Biochemist: The target is a polymerase beta nucleotidyltransferase domain-containing protein from Candidatus Gottesmanbacteria: MVPISQEKIHDLCKKNDIAFLGVFGSAARDEYKGDSDVDLLVRYARPKGLFEHSGVALAFESLFGRKVDLVTDGALSKYIRTNVYRDLKPLYGKLQS

The starting antibody Fv, numbered sequentially along each chain, is: VH: QVQLQQPGAELVKPGASVKLSCKASGYTFTSYYMHWVKQRPGRGLEWIGRINPRLLSTAYNEKFKSKATLQVDKPSSTAYMQLSSLTSEDSAVYYCAREDRRPTYSVDYWGQGTTLTVSS VL: QAVVTQESALTTSPGETVTLTCRSSTGISGNGYYVNWVQEKPDHLFTGLIGGNNIRVPGVPARFSGSLIGDKAALTITGGQTEDEAIYFCALLGYDFLVFGGGTKLTVL

The two are predicted to dock like this:
């Protein structure tokens, strides 16, 4: 797995008003393969419009050099949400509460 | 060779629901997003929504959120779109189209479309 | 909600270069999406031509090129051929949206 700079992740998160960013799925379980998507959970500090969220997703795709699935809490079903949080590894910020 | 196979036509009555299919072959189904697009004469192309077949995550055009439901069956590599509460405004040709994201960011392969007719 | 605008129709001749344009009410670049060009031929035959603003889909002839020029996206057909007679759609592809223009009917006489 190619290392990703924590400074670059932090800079992108600060620039885009991200309160929390975490990785889940195969990357979080150390099952990452060279062709696998990177699954990210994001929580913003302020509401993001459609184009803003799309821009964040594309920026992380550029940063990771991989396809990225960037999902918010509201985009997860109740069932999948529990599994996502179980596997979740923080990359930026802390989960509130 | 990539193929997206759709039934040619569906005839349904107003008020019913229909489930349109798109069978993918020639590529890894779960590695690409699938879009659904509506075409009516004089109305151009309208994006309905897309689904990530791996995570089952969806995004919808606001206009279609209460009309369309996107699903997949991974074992058969088939995408589905259910349209509910059909009216004559739903009569159209409906396409599935594959998205190749990074690095090309392209909607590269299209099905030949299903002509849906909603008629009394 | 972006409004994507294209010429309704253009006419060219075999061997000539023609440029189709596309603009968006939200701007054509730097807004979290990439321009796509898609061709529709008779009998509902759709083919992706260009993605990522200027990246040719594999198998698409080299005479098709995409670019961003000022506040517009452009599809240029260099040395157009009779089989290029079709409807061409510009689209904005984002992470979780896709917005089509009205399409340009290209006639090759």
């Amino acid at each position: 797995m190619v290392p990703i700079s924590q400074e670059k992740i932090h800079d992108l998160c600060k620039k885009n008003d991200i309160a929390f960013l975490g990785v889940f799925g195969s990357a979080a379980r150390d099952e990452y393969k060279g062709d696998s998507d990177v699954d990210l959970l994001v929580r913003y500090a302020r509401p993001k419009g459609l184009f803003e969220h799309s821009g964040v997703a594309l920026a992380f795709e550029s940063l990771f050099g991989r396809k990225v699935d960037l999902v918010t809490d509201g985009a997860l079903s109740k069932y999948i949400r529990t599994n996502v949080y179980r596997d979740l590894k923080p990359l930026y910020g802390k989960l509130q509460s | 060779q990539v193929q997206l196979q759709q039934p040619g036509a569906e005839l349904v009555k107003p008020g019913a629901s229909v489930k349109l299919s798109c069978k993918a072959s020639g590529y890894t189904f779960t590695s690409y997003y699938m879009h659904w697009v509506k075409q009516r004469p004089g109305r151009g192309l309208e994006w309905i929504g897309r689904i990530n077949p791996r995570l089952l995550s969806t995004a919808y055009n606001e206009k279609f959120k209460s009309k369309a439901t996107l699903q997949v069956d991974k074992p058969s590599s088939t995408a589905y779109m259910q349209l509910s509460s059909l009216t004559s405004e739903d009569s159209a040709v409906y396409y599935c189209a594959r998205e190749d994201r990074r690095p090309t960011y392209s909607v590269d392969y299209w099905g030949q479309g299903t002509t849906l007719t909603v008629s009394s | 909600q972006a409004v994507v605008t294209q010429e309704s129709a253009l006419t060219t001749s075999p061997g000539e270069t023609v440029t189709l344009t596309c603009r968006s009410s939200t701007g054509i670049s730097g807004n979290g999406y990439y321009v796509n060009w898609v061709q529709e031929k008779p009998d509902h035959l759709f083919t992706g031509l260009i993605g990522g603003n200027n990246i040719r889909v594999p198998g698409v002839p080299a005479r098709f090129s995409g670019s961003l020029i000022g506040d517009k996206a452009a599809l240029t057909i260099t040395g157009g051929q009779t089989e290029d007679e079709a409807i061409y759609f510009c689209a904005l592809l984002g992470y979780d949206f896709l917005v089509f223009g009205g399409g340009t009917k290209l006639t090759v006489l």

Structural biologist: All structures and outcomes here are computed predictions, and none is confirmed by experiment.

Biochemist: What happens with VH Y105D in CDR-H3 and VL Y95H in CDR-L3?

Structural biologist: This candidate is predicted to strengthen binding and becomes the parent sequence. VH Y105 touches target L58 and hydrogen-bonds to target E61; aspartate instead forms a salt bridge with target K67. VL H95 keeps most of tyrosine's packing and its hydrogen bond to the target L70 backbone, adding another at target V68. Either swap could be responsible.

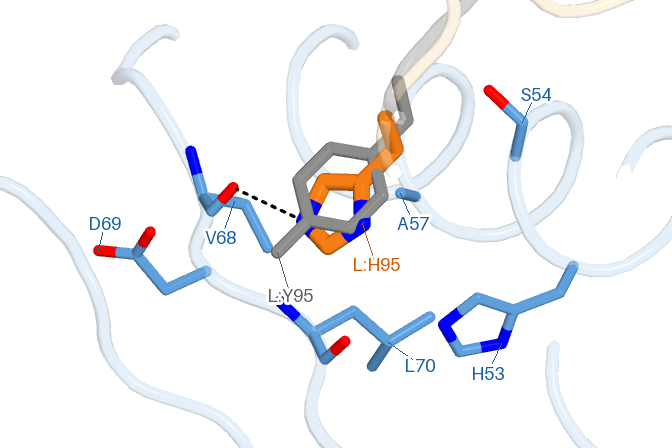
VL Y95H near target S54, V68 and L70, with the old side chain gray, the new one orange and target residues blue. Dashes in these pictures mark polar contacts in a single prediction; a bond that most other predictions lack is treated as absent in the text.

Biochemist: And VH R101E in CDR-H3 with VL Y34F in CDR-L1?

Structural biologist: The calculation strongly disfavors them and yields no reliable structure. In the parent sequence, VH R101 pairs with target D37 and D69, while VL Y34 touches target L58. Glutamate would plausibly repel those aspartates.

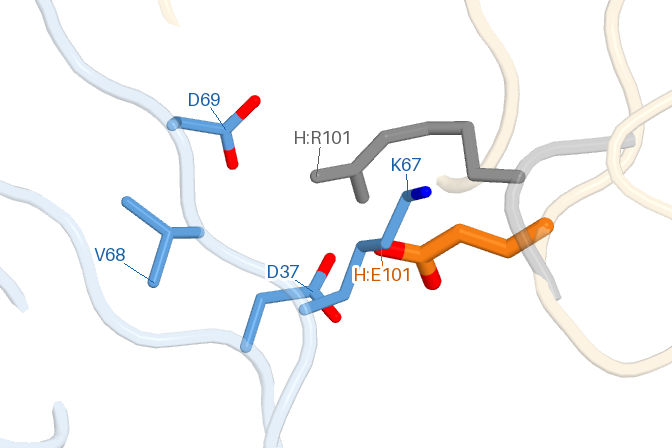
VH R101E, overlaid on the parent pose, near target D37, K67 and D69.

Biochemist: What about VH D105Y with VL H95M?

Structural biologist: Binding is predicted to weaken greatly, and the antibody's placement is uncertain. Tyrosine cannot keep the salt bridge to target K67, and methionine lacks histidine's ring nitrogens for bonding to the target backbone, so both may contribute.

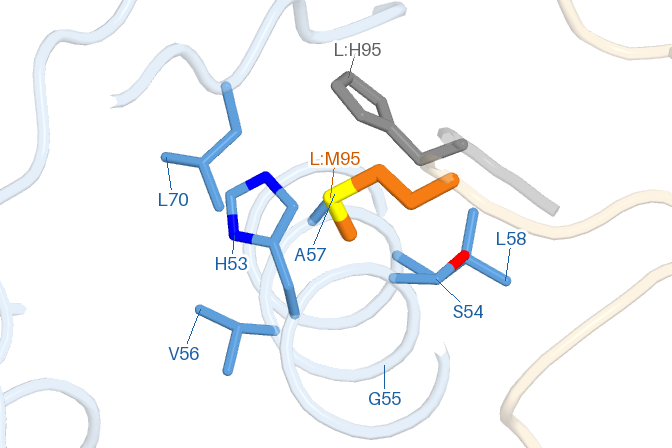
VL H95M, overlaid on the parent pose, near target S54, A57 and L70.

Biochemist: How do VH L55R in CDR-H2 and VL D96E in CDR-L3 fare?

Structural biologist: They are predicted to impair binding severely. VH R55 gains salt bridges to target D39 and D69 but loses leucine's hydrophobic contact with target F24. VL E96 loses aspartate's hydrogen bond to target H53, and VL H95 its bond to target V68. The added charge pairing apparently cannot compensate.

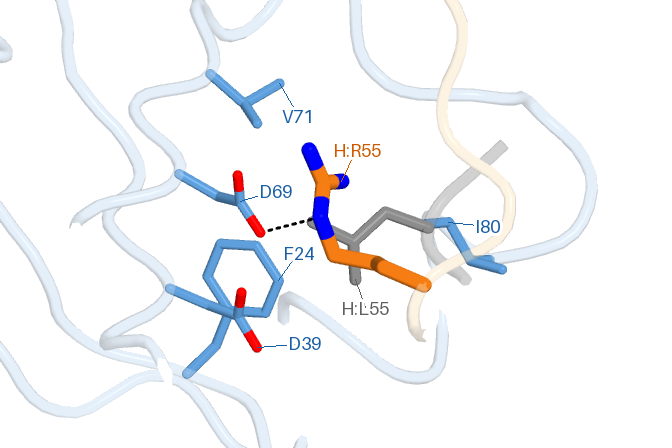
VH L55R near target F24, D39 and D69.

Biochemist: Suppose VH L55R comes with neighboring VH R54G.

Structural biologist: That pair is disfavored by the calculation. Glycine removes the salt bridges from VH R54 to target D37, D39 and D69. VH R55 recovers only the link to target D39 and again abandons target F24, suggesting that the charge's exact position matters.

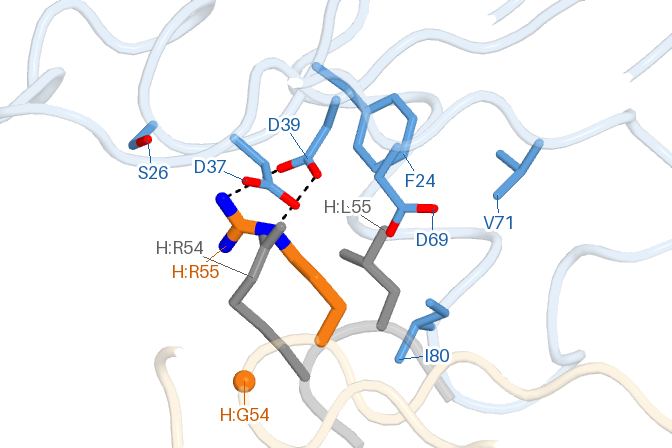
VH R54G and VH L55R near target F24, D37, D39 and D69.

Biochemist: What of VH R54F with VL Y33K in CDR-L1?

Structural biologist: Predicted binding weakens sharply, with no dependable model of the complex. Phenylalanine cannot replace arginine's charge beside the target aspartates, and lysine probably suits target F51 less than the ring of VL Y33 does.

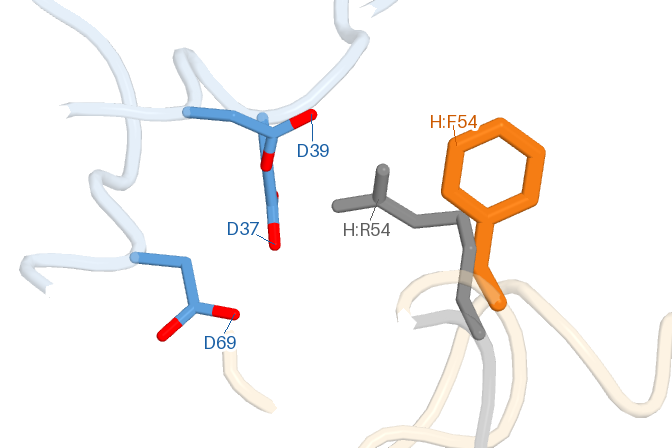
VH R54F near target D37, D39 and D69.

Biochemist: And VH R101Y with VL Y33F?

Structural biologist: This candidate is predicted to impair binding. VL F33 still lies against target F51. VH Y101 rests on target K67 without arginine's salt bridges to target D37 and D69, and VH D105 loses its own bridge to that lysine. Lost charge pairing is the likelier cause.

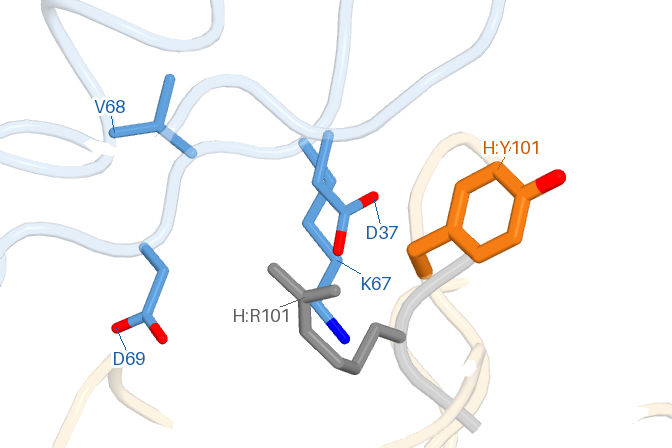
VH R101Y near target D37, K67 and D69.

Biochemist: What do VL Y34R and VL H95F do?

Structural biologist: The calculation disfavors them. VL R34 gives up tyrosine's contact with target L58. VL F95 fills histidine's site but cannot hydrogen-bond to the backbone of target V68 and L70, so a ring alone may be insufficient.

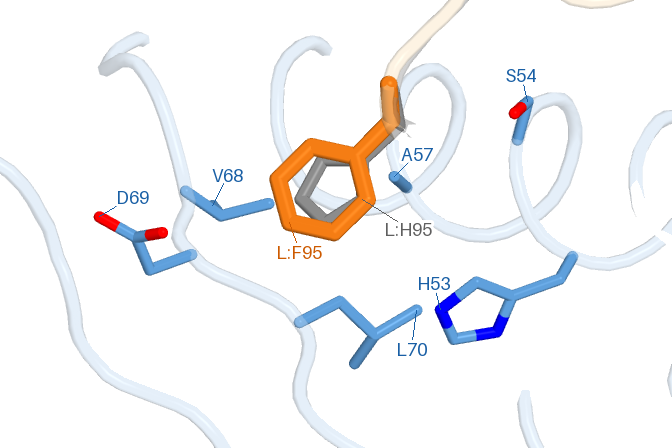
VL H95F near target S54, V68 and L70.

Biochemist: How about VH D105T with VL F97Y in CDR-L3?

Structural biologist: They are predicted to weaken binding. VL Y97 retains phenylalanine's contacts with target L50, F51 and S54. Neutral VH T105 only grazes target K67, and VH R54 loses its bridge to target D37, which points toward an electrostatic cost.

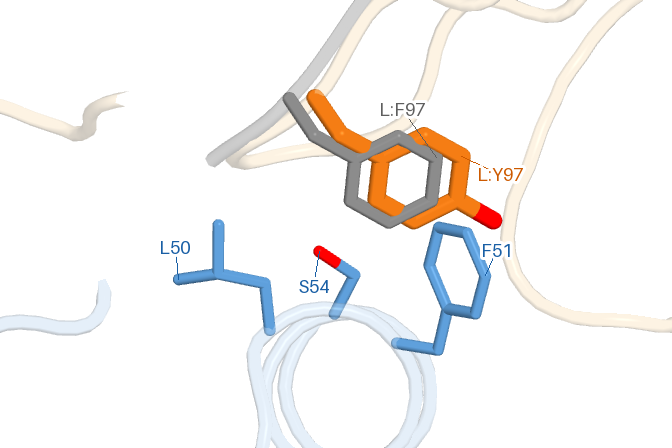
VL F97Y near target L50, F51 and S54.

Biochemist: What follows from VH Y33V in CDR-H1 with VH R54E?

Structural biologist: Binding is predicted to be much weaker. Valine loses tyrosine's hydrogen bond to target D69. Glutamate replaces arginine's salt bridges with a negative charge close to target D39, probably turning attraction into repulsion.

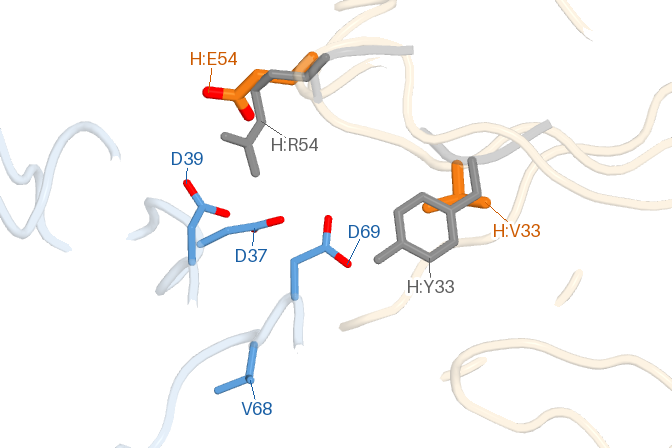
VH Y33V and VH R54E near target D37, D39 and D69.

Biochemist: And VH R102K in CDR-H3 with VL D96N?

Structural biologist: Predicted binding is essentially unchanged, so the parent sequence stays. VH K102 settles against target K67, which arginine only brushes. VL N96 still touches target H53 but drops the hydrogen bond, and VL H95 loses its bond to target V68. Gains and losses may cancel.

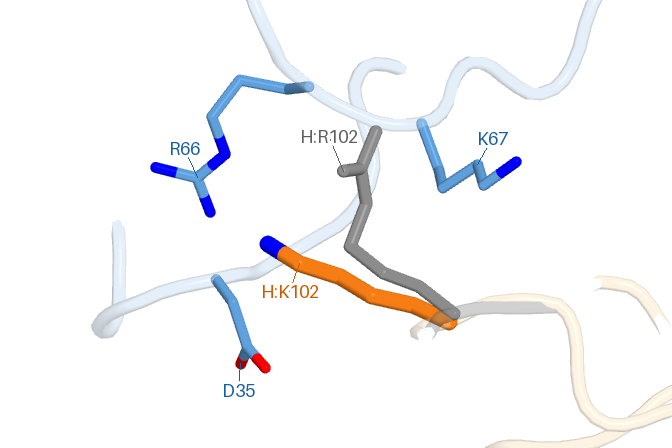
VH R102K near target D35, R66 and K67.

Biochemist: What about VH S57A in CDR-H2 with VL Y34P?

Structural biologist: The calculation favors this candidate, making it the parent sequence. Alanine, like serine, just skims target V71 and A75, while proline loses tyrosine's contact with target L58. The benefit may be indirect: VH W47 reaches target L50, VH L56 meets target S77, and VL Y33 hydrogen-bonds to the target F51 backbone. Meanwhile, VH R54 releases target D37, and VL F97 leaves target L50.

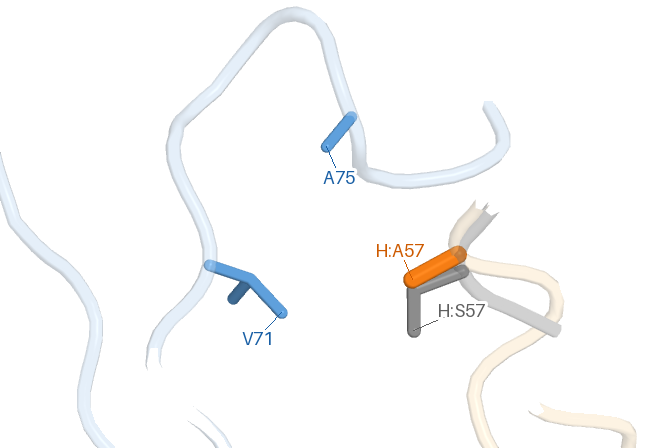
VH S57A near target V71 and A75.

Biochemist: How do VH A57I and VL F97I compare with that?

Structural biologist: They are predicted to impair binding greatly. VH I57 sits more closely against target V71 and A75, but VH L56 loses target S77. VL I97 keeps target F51 while losing target S54. Extra bulk in CDR-H2 or the missing ring could be responsible.

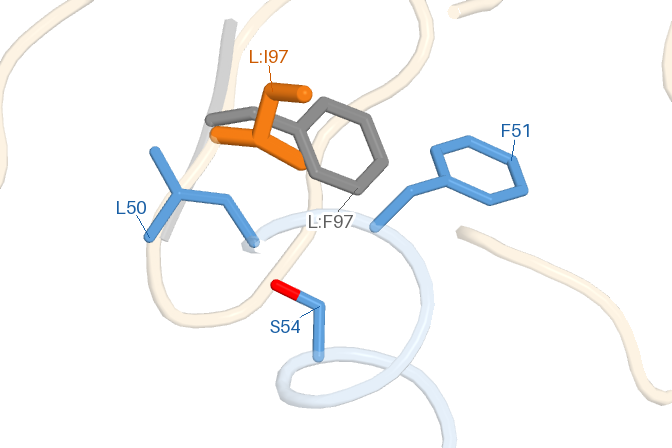
VL F97I near target L50, F51 and S54.

Biochemist: And VL N53K in CDR-L2 with VL D96S?

Structural biologist: These swaps are predicted to improve binding, and both enter the parent sequence. VL position 53 makes no lasting target contact before or after. VL S96 keeps the backbone hydrogen bond to target S54 but sheds aspartate's packing against target L50 and H53. The contacts do not explain the gain.

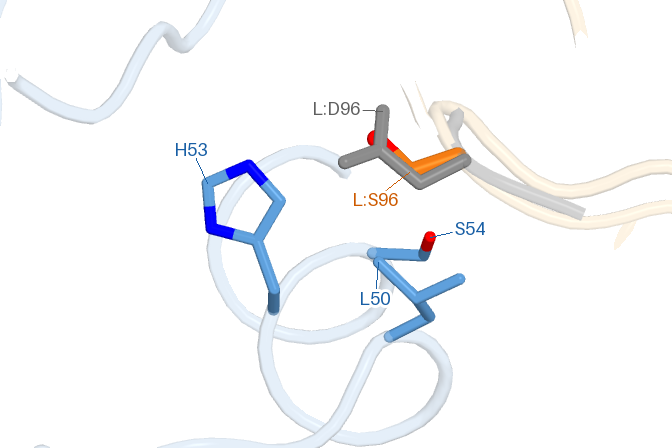
VL D96S near target L50, H53 and S54.

Biochemist: What happens with VH Y33H and VL G94S in CDR-L3?

Structural biologist: The pair is disfavored by the calculation. VH H33 preserves the hydrogen bond to target D69 but not tyrosine's packing. VL S94, like glycine, hardly reaches the target, yet VL Y33 loses its hold on target S54 and G55, perhaps because serine nudges the neighboring loop.

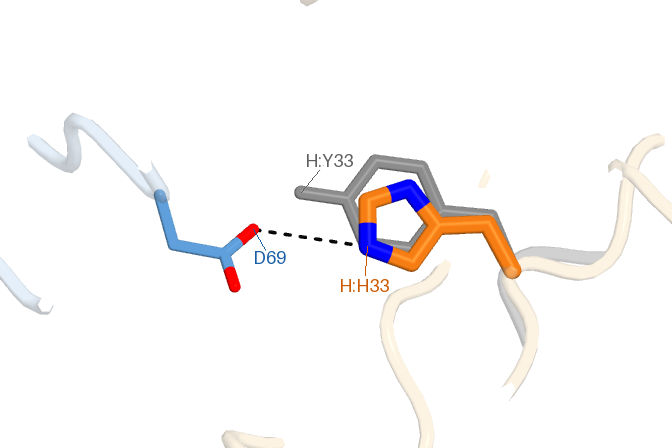
VH Y33H near target D69.

Biochemist: What of VH D105Q with VL F97L?

Structural biologist: Binding is predicted to weaken. Glutamine reduces the salt bridge with target K67 to a glancing contact, and leucine retains target F51 but loses target S54. Both losses echo earlier swaps at these positions, though neither is isolated.

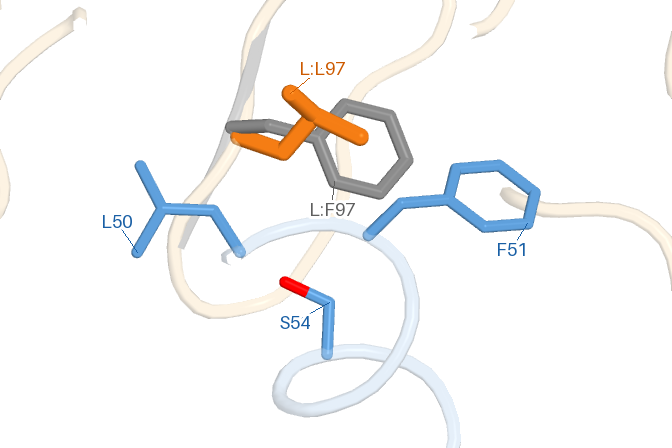
VL F97L near target L50, F51 and S54.

Biochemist: And VH N52R with VH L55M, both in CDR-H2?

Structural biologist: The calculation strongly disfavors them. VH R52 turns asparagine's hydrogen bond to target D69 into a salt bridge, but VH R101 loses its bridge there and VH Y33 its packing. VH M55 keeps target F24 while trading target D69 for I80. The new arginine may crowd an aspartate that already has partners.

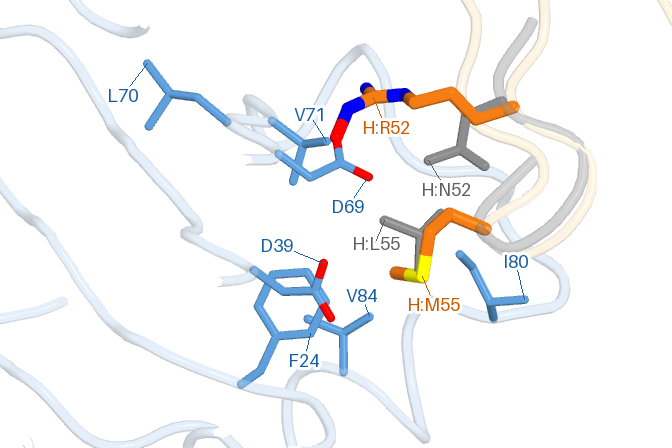
VH N52R and VH L55M near target F24, D69 and I80.

Biochemist: Which candidate is best overall?

Structural biologist: The one carrying VH S57A and Y105D with VL Y34P, N53K, Y95H and D96S. It is predicted to bind far more strongly than the starting antibody, and its interface is confidently modelled. Its sequence is: VH: QVQLQQPGAELVKPGASVKLSCKASGYTFTSYYMHWVKQRPGRGLEWIGRINPRLLATAYNEKFKSKATLQVDKPSSTAYMQLSSLTSEDSAVYYCAREDRRPTDSVDYWGQGTTLTVSS VL: QAVVTQESALTTSPGETVTLTCRSSTGISGNGYPVNWVQEKPDHLFTGLIGGKNIRVPGVPARFSGSLIGDKAALTITGGQTEDEAIYFCALLGHSFLVFGGGTKLTVL

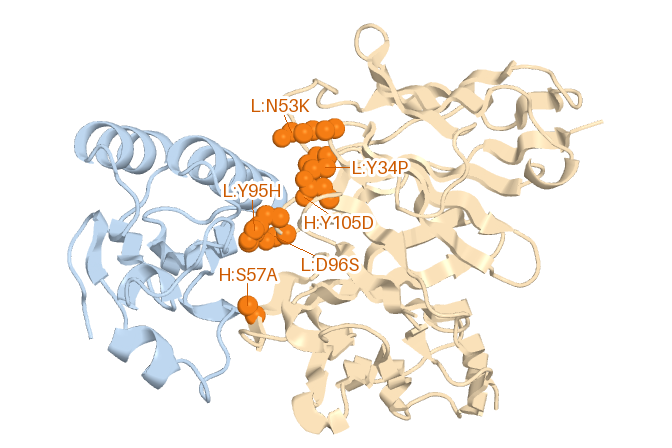
The final complex, with the target pale blue, the binder pale orange and side chains that differ from the start as orange spheres.

Biochemist: What does this target want from a binder?

Structural biologist: Because the swaps come in pairs, preferences at single positions are inferences. The predictions favor arginines at VH 54 and 101 facing the acidic patch of target D37, D39 and D69, and aspartate at VH 105 opposite target K67. Neutral hydrogen-bond donors VH Y33 and N52 suit target D69, while hydrophobic VH L55 covers target F24.

In VL, they favor histidine at 95, which both packs and bonds to the target backbone, and aromatic rings at 33 and 97 against target F51 and S54. Compact residues do well at VH 57, VL 34 and VL 96.

The calculation disfavors candidates that remove or reverse those key charges, add arginine at VH 52 or 55, or put an aliphatic side chain at VL 97. An extra salt bridge seems to offer little when it displaces contacts already in place.